Designing a nanobody against a PemK/MazF family toxin

The target, a type II toxin-antitoxin system PemK/MazF family toxin from an unclassified Methanohalophilus: MRRDVILCQITSRKPADNCAVYVSDSDLSEGSLRQGSWVRVNKIFTMESSNVLKIIGNVHLYKQKEIQNKLLKLFL

The starting nanobody: QVQLVESGGGSVQAGGSLRLSCAASGVTGIIIIMGWFRQAPGKQREFVAAILVAFGTTYYADSVKGRFTITRDNAKNTMYLQMDSLKPEDTAVYYCNALISLGGSGLYHYWGQGTQVTVSS

The two are predicted to dock like this:
């Protein structure tokens, strides 16, 4: 079974373009994050799911909504 | 070559309903968001409704909440706008729009040609 996943680039440095959402360890509902990071909602790509090496956790619903709202602002 | 084709516009009396369709074809990237904007004569184009394709989350302009419903048919790659309880103020050209990621870090808007909706008193 083949599935593609949609991914956003994550970086440890705050991007200048104001298209990123900060995520820290306290924002995870599962797993852990050693270093706070910026999810770049404007840097979107796909890969085949078999190429995903590791899932380190899941974000809380409130952070998921924050990411979705940031993405919506790119549409508006 | 990405094409968005709107259909379903027309004339109705106030209180009536219309259903708009937007069919996407030629897409080689990832459709992130699909939605509707409208423009009445002499006014700026305004947001109406959107759906975040991967999430299924929907958003509406305040002026249409509770009257309009956006949906998507995955099997036909088609988005719909059900417009109920129409008012003369809804008279406008309605445009389909898609925000698409094209194999890289760029996001691009694609627009349909628009479909006229006219609501008479």
């Amino acid at each position: 079974m083949r599935r593609d996943v949609i991914l956003c680039q994550i970086t440890s440095r705050k991007p200048a373009d104001n298209c990123a959402v900060y995520v820290s360890d306290s924002d995870l509902s599962e797993g852990s994050l050693r270093q706070g990071s910026w999810v770049r909602v404007n840097k979107i790509f796909t890969m085949e799911s078999s190429n995903v090496l590791k899932i380190i956790g899941n974000v809380h619903l409130y952070k998921q909504k924050e990411i979705q709202n940031k993405l919506l602002k790119l549409f508006l | 070559q990405v094409q968005l084709v709107e259909s379903g516009g027309g004339s109705v009396q106030a209180g009536g309903s219309l259903r708009l369709s937007c069919a996407a074809s030629g897409v080689t990237g990832i459709i992130i968001i699909m939605g509707w904007f409208r423009q009445a004569p002499g006014k700026q184009r305004e947001f109406v409704a959107a759906i975040l394709v991967a999430f299924g989350t929907t958003y509406y302009a305040d002026s249409v909440k509770g009257r309009f419903t956006i949906t998507r048919d995955n099997a036909k790659n088609t988005m719909y706008l059900q417009m109920d309880s129409l008012k003369p103020e809804d008279t406008a050209v309605y445009y389909c729009n898609a925000l698409i990621s094209l194999g890289g870090s760029g996001l691009y808007h694609y627009w349909g040609q628009g479909t006229q909706v006219t609501v008479s008193s």

The site combines a target helix carrying Gln68, Leu71, Leu72, Leu74 and Phe75, strand residues Ile6, Ile44, Phe45 and Thr46, and nearby loops. The binder's CDR1 reaches both strands and helix, CDR2 lies against the helix, and CDR3 spans from target Asn42 to Phe75. Binder framework residues Phe37 and Phe47 also touch Phe75.

Residues are numbered sequentially along each chain, not by an antibody scheme. Every structure and every effect on binding here is a computational prediction, not a measurement. Each design edits the binder's parent sequence, meaning the best so far, and is compared with it.

What happens with L52V+Y59E, both in CDR2?

Result: The design ranks worse. Val52 trades contact with target Gln68 for Leu72. Tyr59 had covered Leu72 and hydrogen-bonded to target Asn69, whereas Glu59 only grazes the leucine. A carboxylate is probably a poor substitute for a ring over this greasy patch.

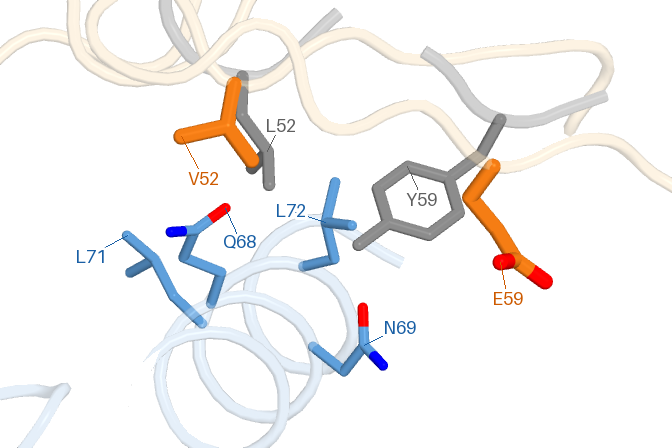
L52V+Y59E beside target Gln68, Asn69, Leu71 and Leu72, with old side chains gray, new ones orange and target residues blue. Throughout, dashed lines are the polar contacts of just the one model drawn; a bond that most other predictions lack is treated as absent in the text.

How does I33V+G35S+Y59R, spanning CDR1 and CDR2, fare?

Result: It comes out behind in the prediction. Val33 moves from target Leu71 and Phe75 to Leu72, Ser35 finds no lasting partner, and Arg59 sits near target Lys73, where like charges may repel. The binder shifts, and both framework phenylalanines let go of Phe75.

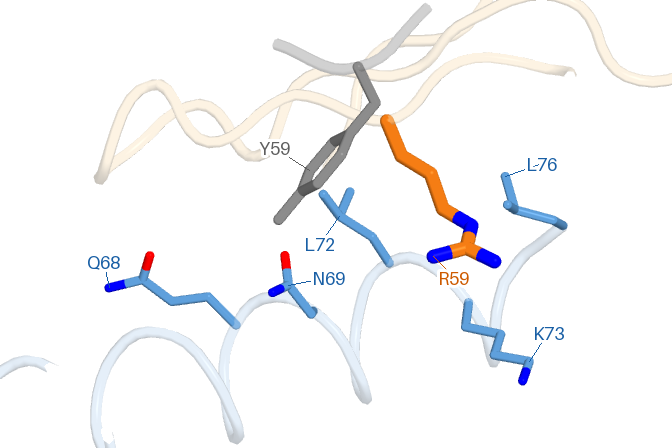
Y59R with target Gln68, Asn69, Leu72, Lys73 and Leu76.

What about G35T in CDR1 with F55R in CDR2?

Result: The pair is predicted to be very harmful. No reliable pose emerges, so the new contacts are unknown. In the parent, Gly35 skims target Phe75 and Phe55 rests on target Gln68. Crowding by threonine or replacing the ring with a charge could each be responsible.

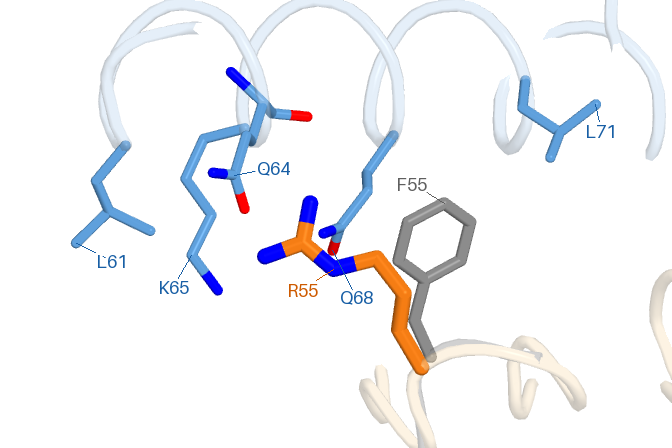
F55R overlaid on the parent's pose, near target Leu61, Gln64, Lys65, Gln68 and Leu71.

Where does Y59I+L107Y, in CDR2 and CDR3, land?

Result: It underperforms in silico. Ile59 still covers target Leu72 but has no hydroxyl to bond with Asn69. Tyr107 keeps target Ile44 and exchanges Asn42 for Leu74, while binder Ser101 loses its hydrogen bond to the Ile44 backbone. The new packing may not repay these losses.

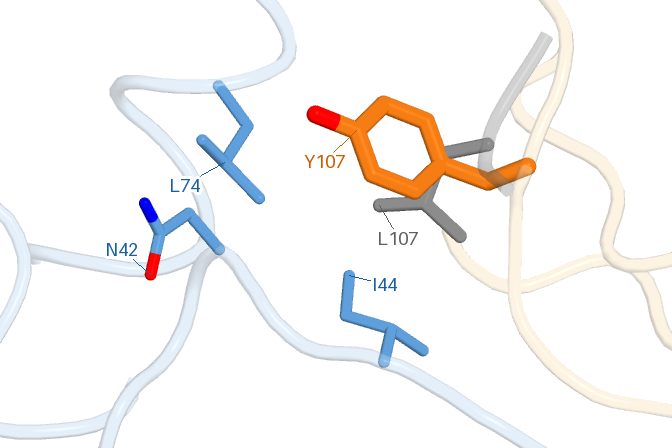
L107Y with target Asn42, Ile44 and Leu74, the old binder overlaid on the new pose.

What follows from F55H+Y59D+L99V, across CDR2 and CDR3?

Result: The design ranks far worse. His55 stays on target Gln68, but Asp59 loses the Asn69 bond and scarcely reaches Leu72. Val99 holds target Phe75 without Leu74, and the pose moves. Two shorter side chains plausibly leave the hydrophobic helix face underfilled.

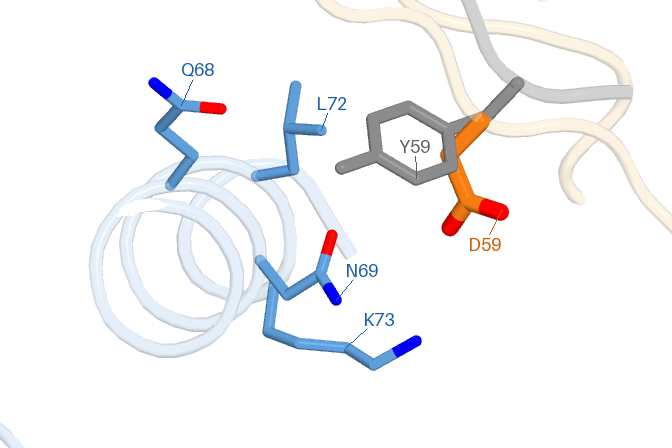
Y59D with target Gln68, Asn69, Leu72 and Lys73.

How does the CDR2 and CDR3 combination L52F+S101A+H109N compare?

Result: It is expected to reduce affinity. Phe52 extends from target Gln68 to Leu71 and Leu72. However, Ala101 can only lean on target Ile44 where serine bonded to its backbone, and Asn109 largely gives up the histidine's contact with Phe75. The CDR3 losses may outweigh the added packing.

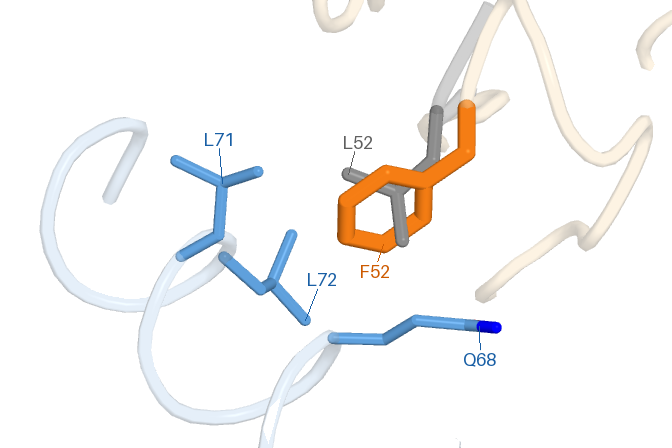
L52F with target Gln68, Leu71 and Leu72.

What comes of L99F+S105G, both in CDR3?

Result: The design ranks better and becomes the parent sequence. Phe99 touches target Leu74 and Phe75 as leucine did, but its larger aromatic surface may fit them more fully. Ser105 had rested on target Lys43, while Gly105 makes a backbone hydrogen bond to Asn42, perhaps helped by its flexibility. Binder Ser101 now packs against Ile44 instead of bonding to it. Neither edit can be credited alone.

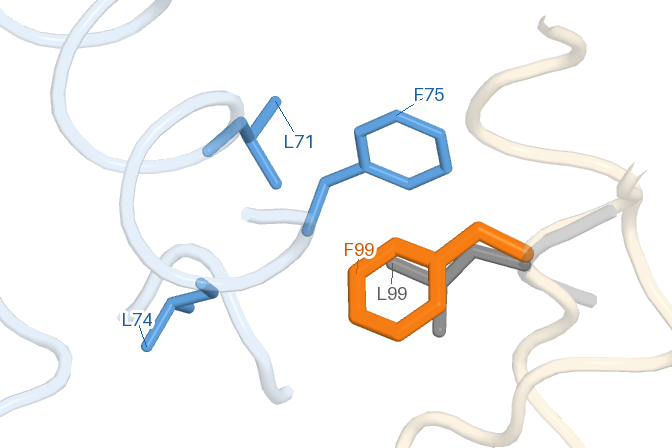
L99F with target Leu71, Leu74 and Phe75.

What does I30Y in CDR1 do alongside F55L in CDR2?

Result: The pair comes out far behind in the prediction. Ile30 had nestled among target Ile6, Ile44, Phe45 and Thr46. Tyr30 keeps only Thr46 of these and hydrogen-bonds to Asp4, apparently a poor trade for hydrophobic burial. Leu55 still meets target Gln68, but binder Tyr59 and Gly105 lose their hydrogen bonds.

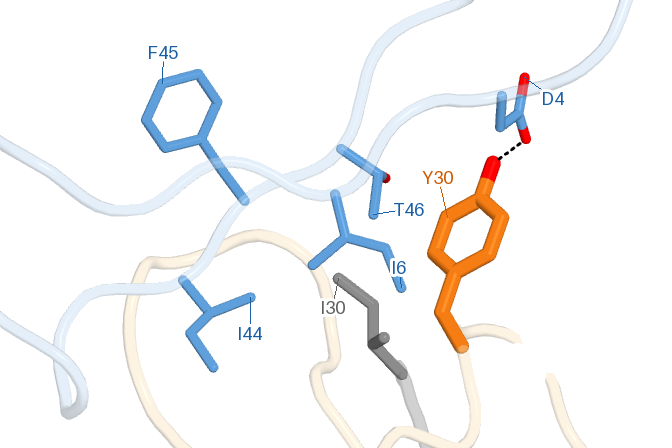
I30Y with target Asp4, Ile6, Ile44, Phe45 and Thr46.

How do methionines in CDR1 and CDR2 fare in I30M+I32M+L52M?

Result: The design underperforms in silico. Met32 preserves contact with target Ile44 and Leu71, and Met52 adds Leu71 and Leu72 to Gln68. Met30, though, retains only Ile44 of its strand partners. Branched isoleucine may fill that spot better than a flexible chain.

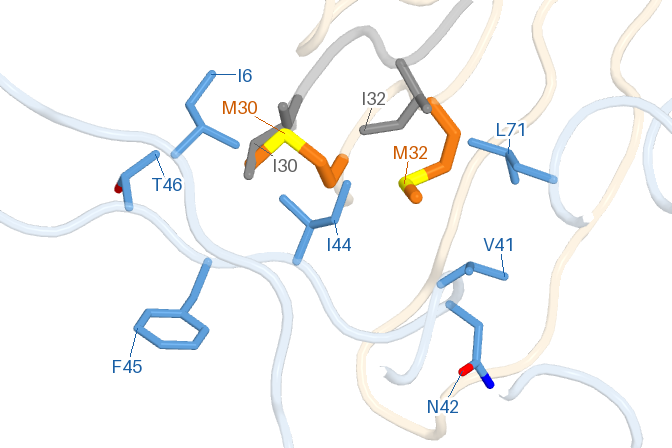
I30M+I32M with target Ile6, Val41, Asn42, Ile44, Phe45, Thr46 and Leu71.

What is the effect of I33L+S101T, in CDR1 and CDR3?

Result: It is predicted to be very harmful. Leu33 adds target Leu71 and Leu72 to Phe75, and Thr101 gains a bond to the target Ile44 backbone. Meanwhile binder Ile30 leaves Ile44 and Phe45, and binder Phe47 leaves Phe75. With gains and losses mixed, the contacts do not explain so large a drop.

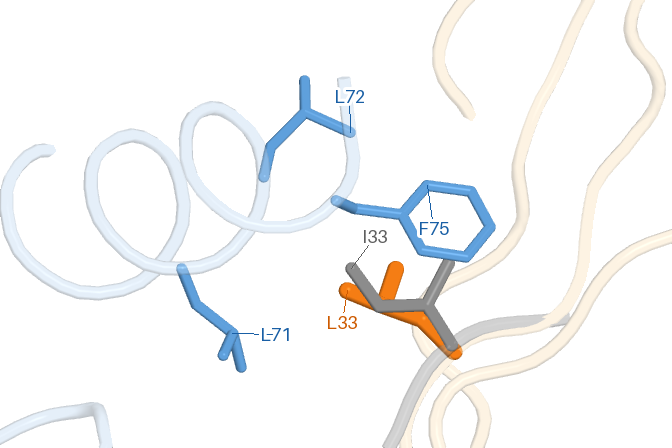
I33L with target Leu71, Leu72 and Phe75.

Where does F99H+G103S, within CDR3, end up?

Result: It ranks far worse. His99 keeps target Phe75 but loses Leu74, and Ser103 brushes target Thr46 where glycine brushed Ile44. The binder shifts, drawing its Ile30 off Ile44 and Phe45. A smaller, more polar ring probably suits the helix less, though serine may also constrain the loop.

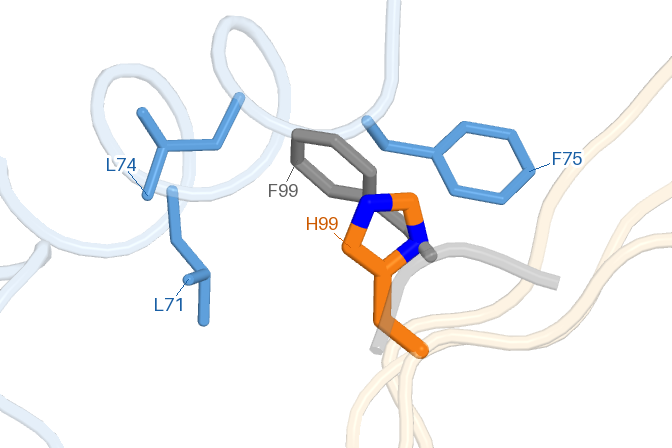
F99H with target Leu71, Leu74 and Phe75.

What about I32V in CDR1 together with F99G in CDR3?

Result: The pair is expected to reduce affinity sharply. Val32 holds target Leu71 but no longer reaches Ile44. Gly99 abandons target Leu74 and hardly meets Phe75, which also loses binder Phe47. Removing this much hydrophobic bulk likely leaves gaps in the interface.

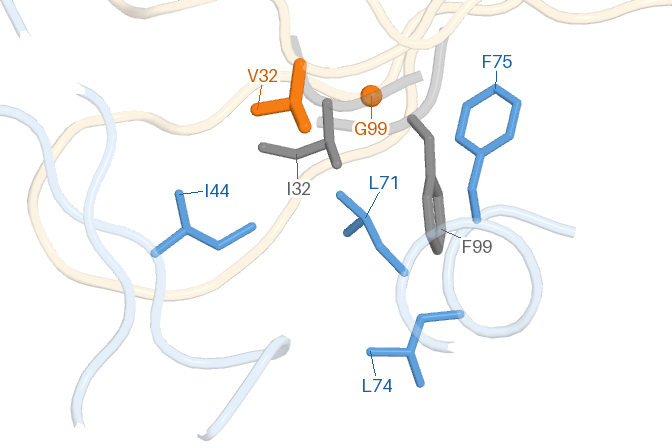
I32V+F99G with target Ile44, Leu71, Leu74 and Phe75.

How does L52S+A54Y+G104W, in CDR2 and CDR3, turn out?

Result: It outperforms in silico and is carried forward as the parent sequence. Ala54 and Gly104 had only skimmed the target. Now Tyr54 rests on target Ile6, while Trp104 lies against target Gln9 and Phe45 and makes a backbone hydrogen bond to Lys43. Ser52 gives up target Gln68. Binder Ser101 regains its bond to Ile44 as Tyr59 and Gly105 lose theirs. The rings plausibly help by covering unused surface, but their separate shares are unknown.

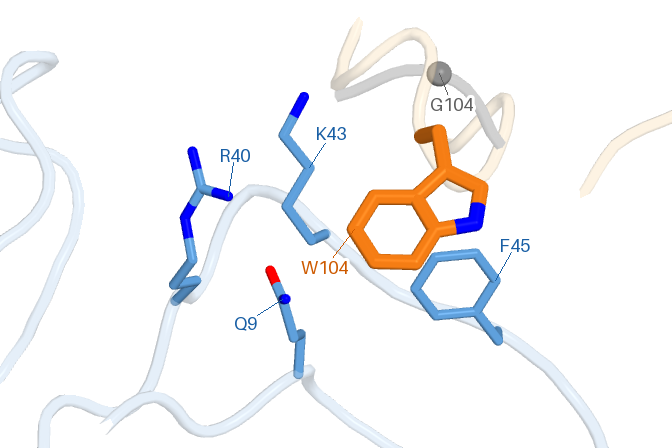
G104W with target Gln9, Arg40, Lys43 and Phe45.

What happens with I33D+F99L+L107I, across CDR1 and CDR3?

Result: The design ranks far worse, and no dependable pose is found. In the parent, Ile33 touches target Leu71 and Phe75, Phe99 touches Leu74 and Phe75, and Leu107 touches Asn42. Burying aspartate against the helix is the likeliest problem, though the edits are not separated.

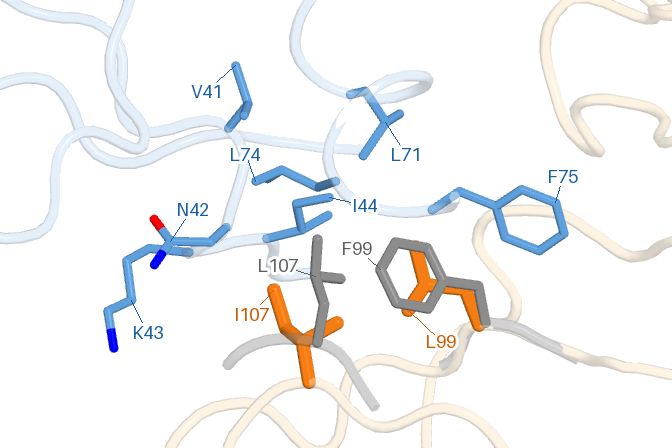
L107I+F99L overlaid on the parent's pose, with target Val41, Asn42, Lys43, Ile44, Leu71, Leu74 and Phe75.

How does I32V+F99L+G103D, also in CDR1 and CDR3, compare?

Result: It comes out far behind in the prediction. Val32 and Leu99 keep their predecessors' partners. Gly103 had run lightly along target Asn42 to Phe45, but Asp103 makes no stable contact, and neighboring binder Trp104 loses Gln9, Lys43 and Phe45. The loop may need glycine here to seat the tryptophan.

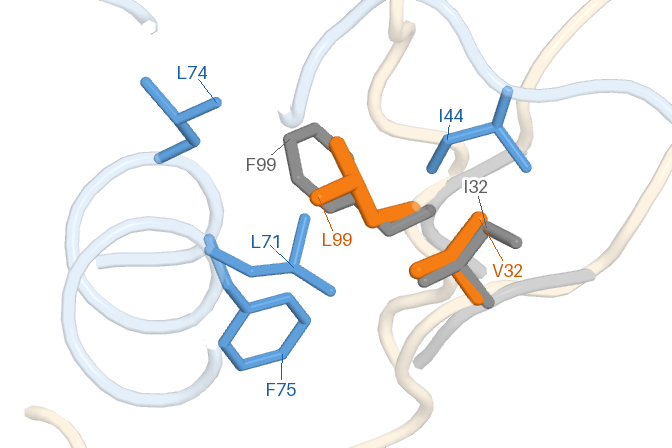
F99L+I32V with target Ile44, Leu71, Leu74 and Phe75.

What comes of F55E+Y59R+G103A, in CDR2 and CDR3?

Result: The combination is predicted to be very harmful. The pose is too uncertain to read. Charges replace the rings that lay on target Gln68 and Leu72, and alanine may stiffen CDR3, so several causes are possible.

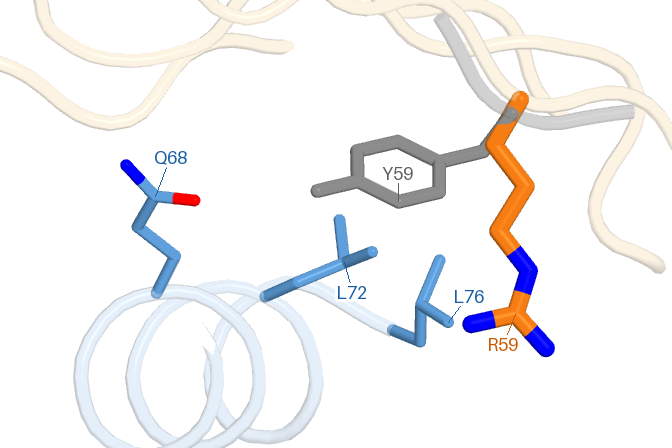
Y59R with target Gln68, Leu72 and Leu76.

What does the CDR3 pair F99I+H109W do?

Result: It underperforms badly in silico, again without a trustworthy pose. Phe99 had covered target Leu74 and Phe75, while His109 both packed against Phe75 and bonded to its backbone. A branched side chain and a bulkier ring may fit poorly there despite being hydrophobic.

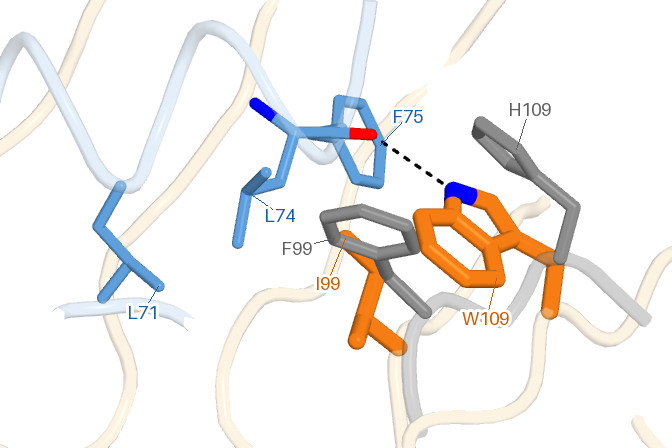
F99I+H109W with target Leu71, Leu74 and Phe75.

The best design overall carries L52S+A54Y+L99F+G104W+S105G. It ranks better than the start, and its interface is predicted with confidence.

Its sequence: QVQLVESGGGSVQAGGSLRLSCAASGVTGIIIIMGWFRQAPGKQREFVAAISVYFGTTYYADSVKGRFTITRDNAKNTMYLQMDSLKPEDTAVYYCNAFISLGWGGLYHYWGQGTQVTVSS

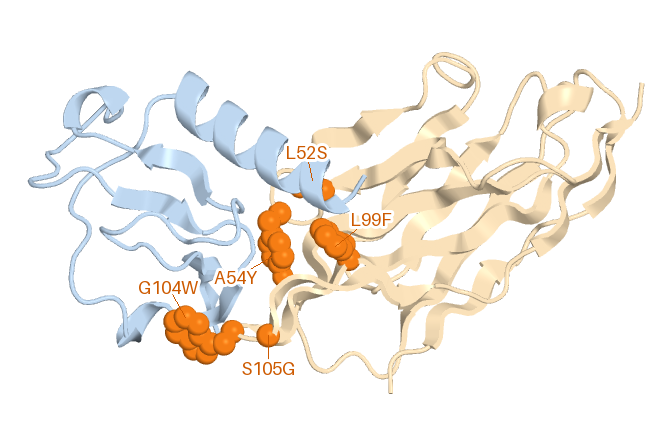
The final complex, target pale blue and binder pale orange, with side chains that differ from the start as orange spheres.

The predictions favor a binder that encloses target Phe75, here with Ile33, Phe37, Phe47, Ala50, Phe99 and His109. Along the rest of the helix they favor rings at binder positions 55 and 59, over target Gln68 and Leu72, with Thr57 hydrogen-bonding to Gln68. Binder position 52 can be small.

On the strand side, they favor isoleucines at binder positions 30 and 32 against target Ile44, with Tyr54 over target Ile6 and Trp104 over target Gln9 and Phe45. Binder Ser101 and Trp104 add hydrogen bonds to target Ile44 and Lys43, and glycines flank the tryptophan.

The predictions disfavor charges at binder positions 33, 55 and 59, smaller side chains at 99, and replacing Ile30, Gly35, Gly103 or His109. Because every design combines edits, these preferences are inferences rather than isolated effects.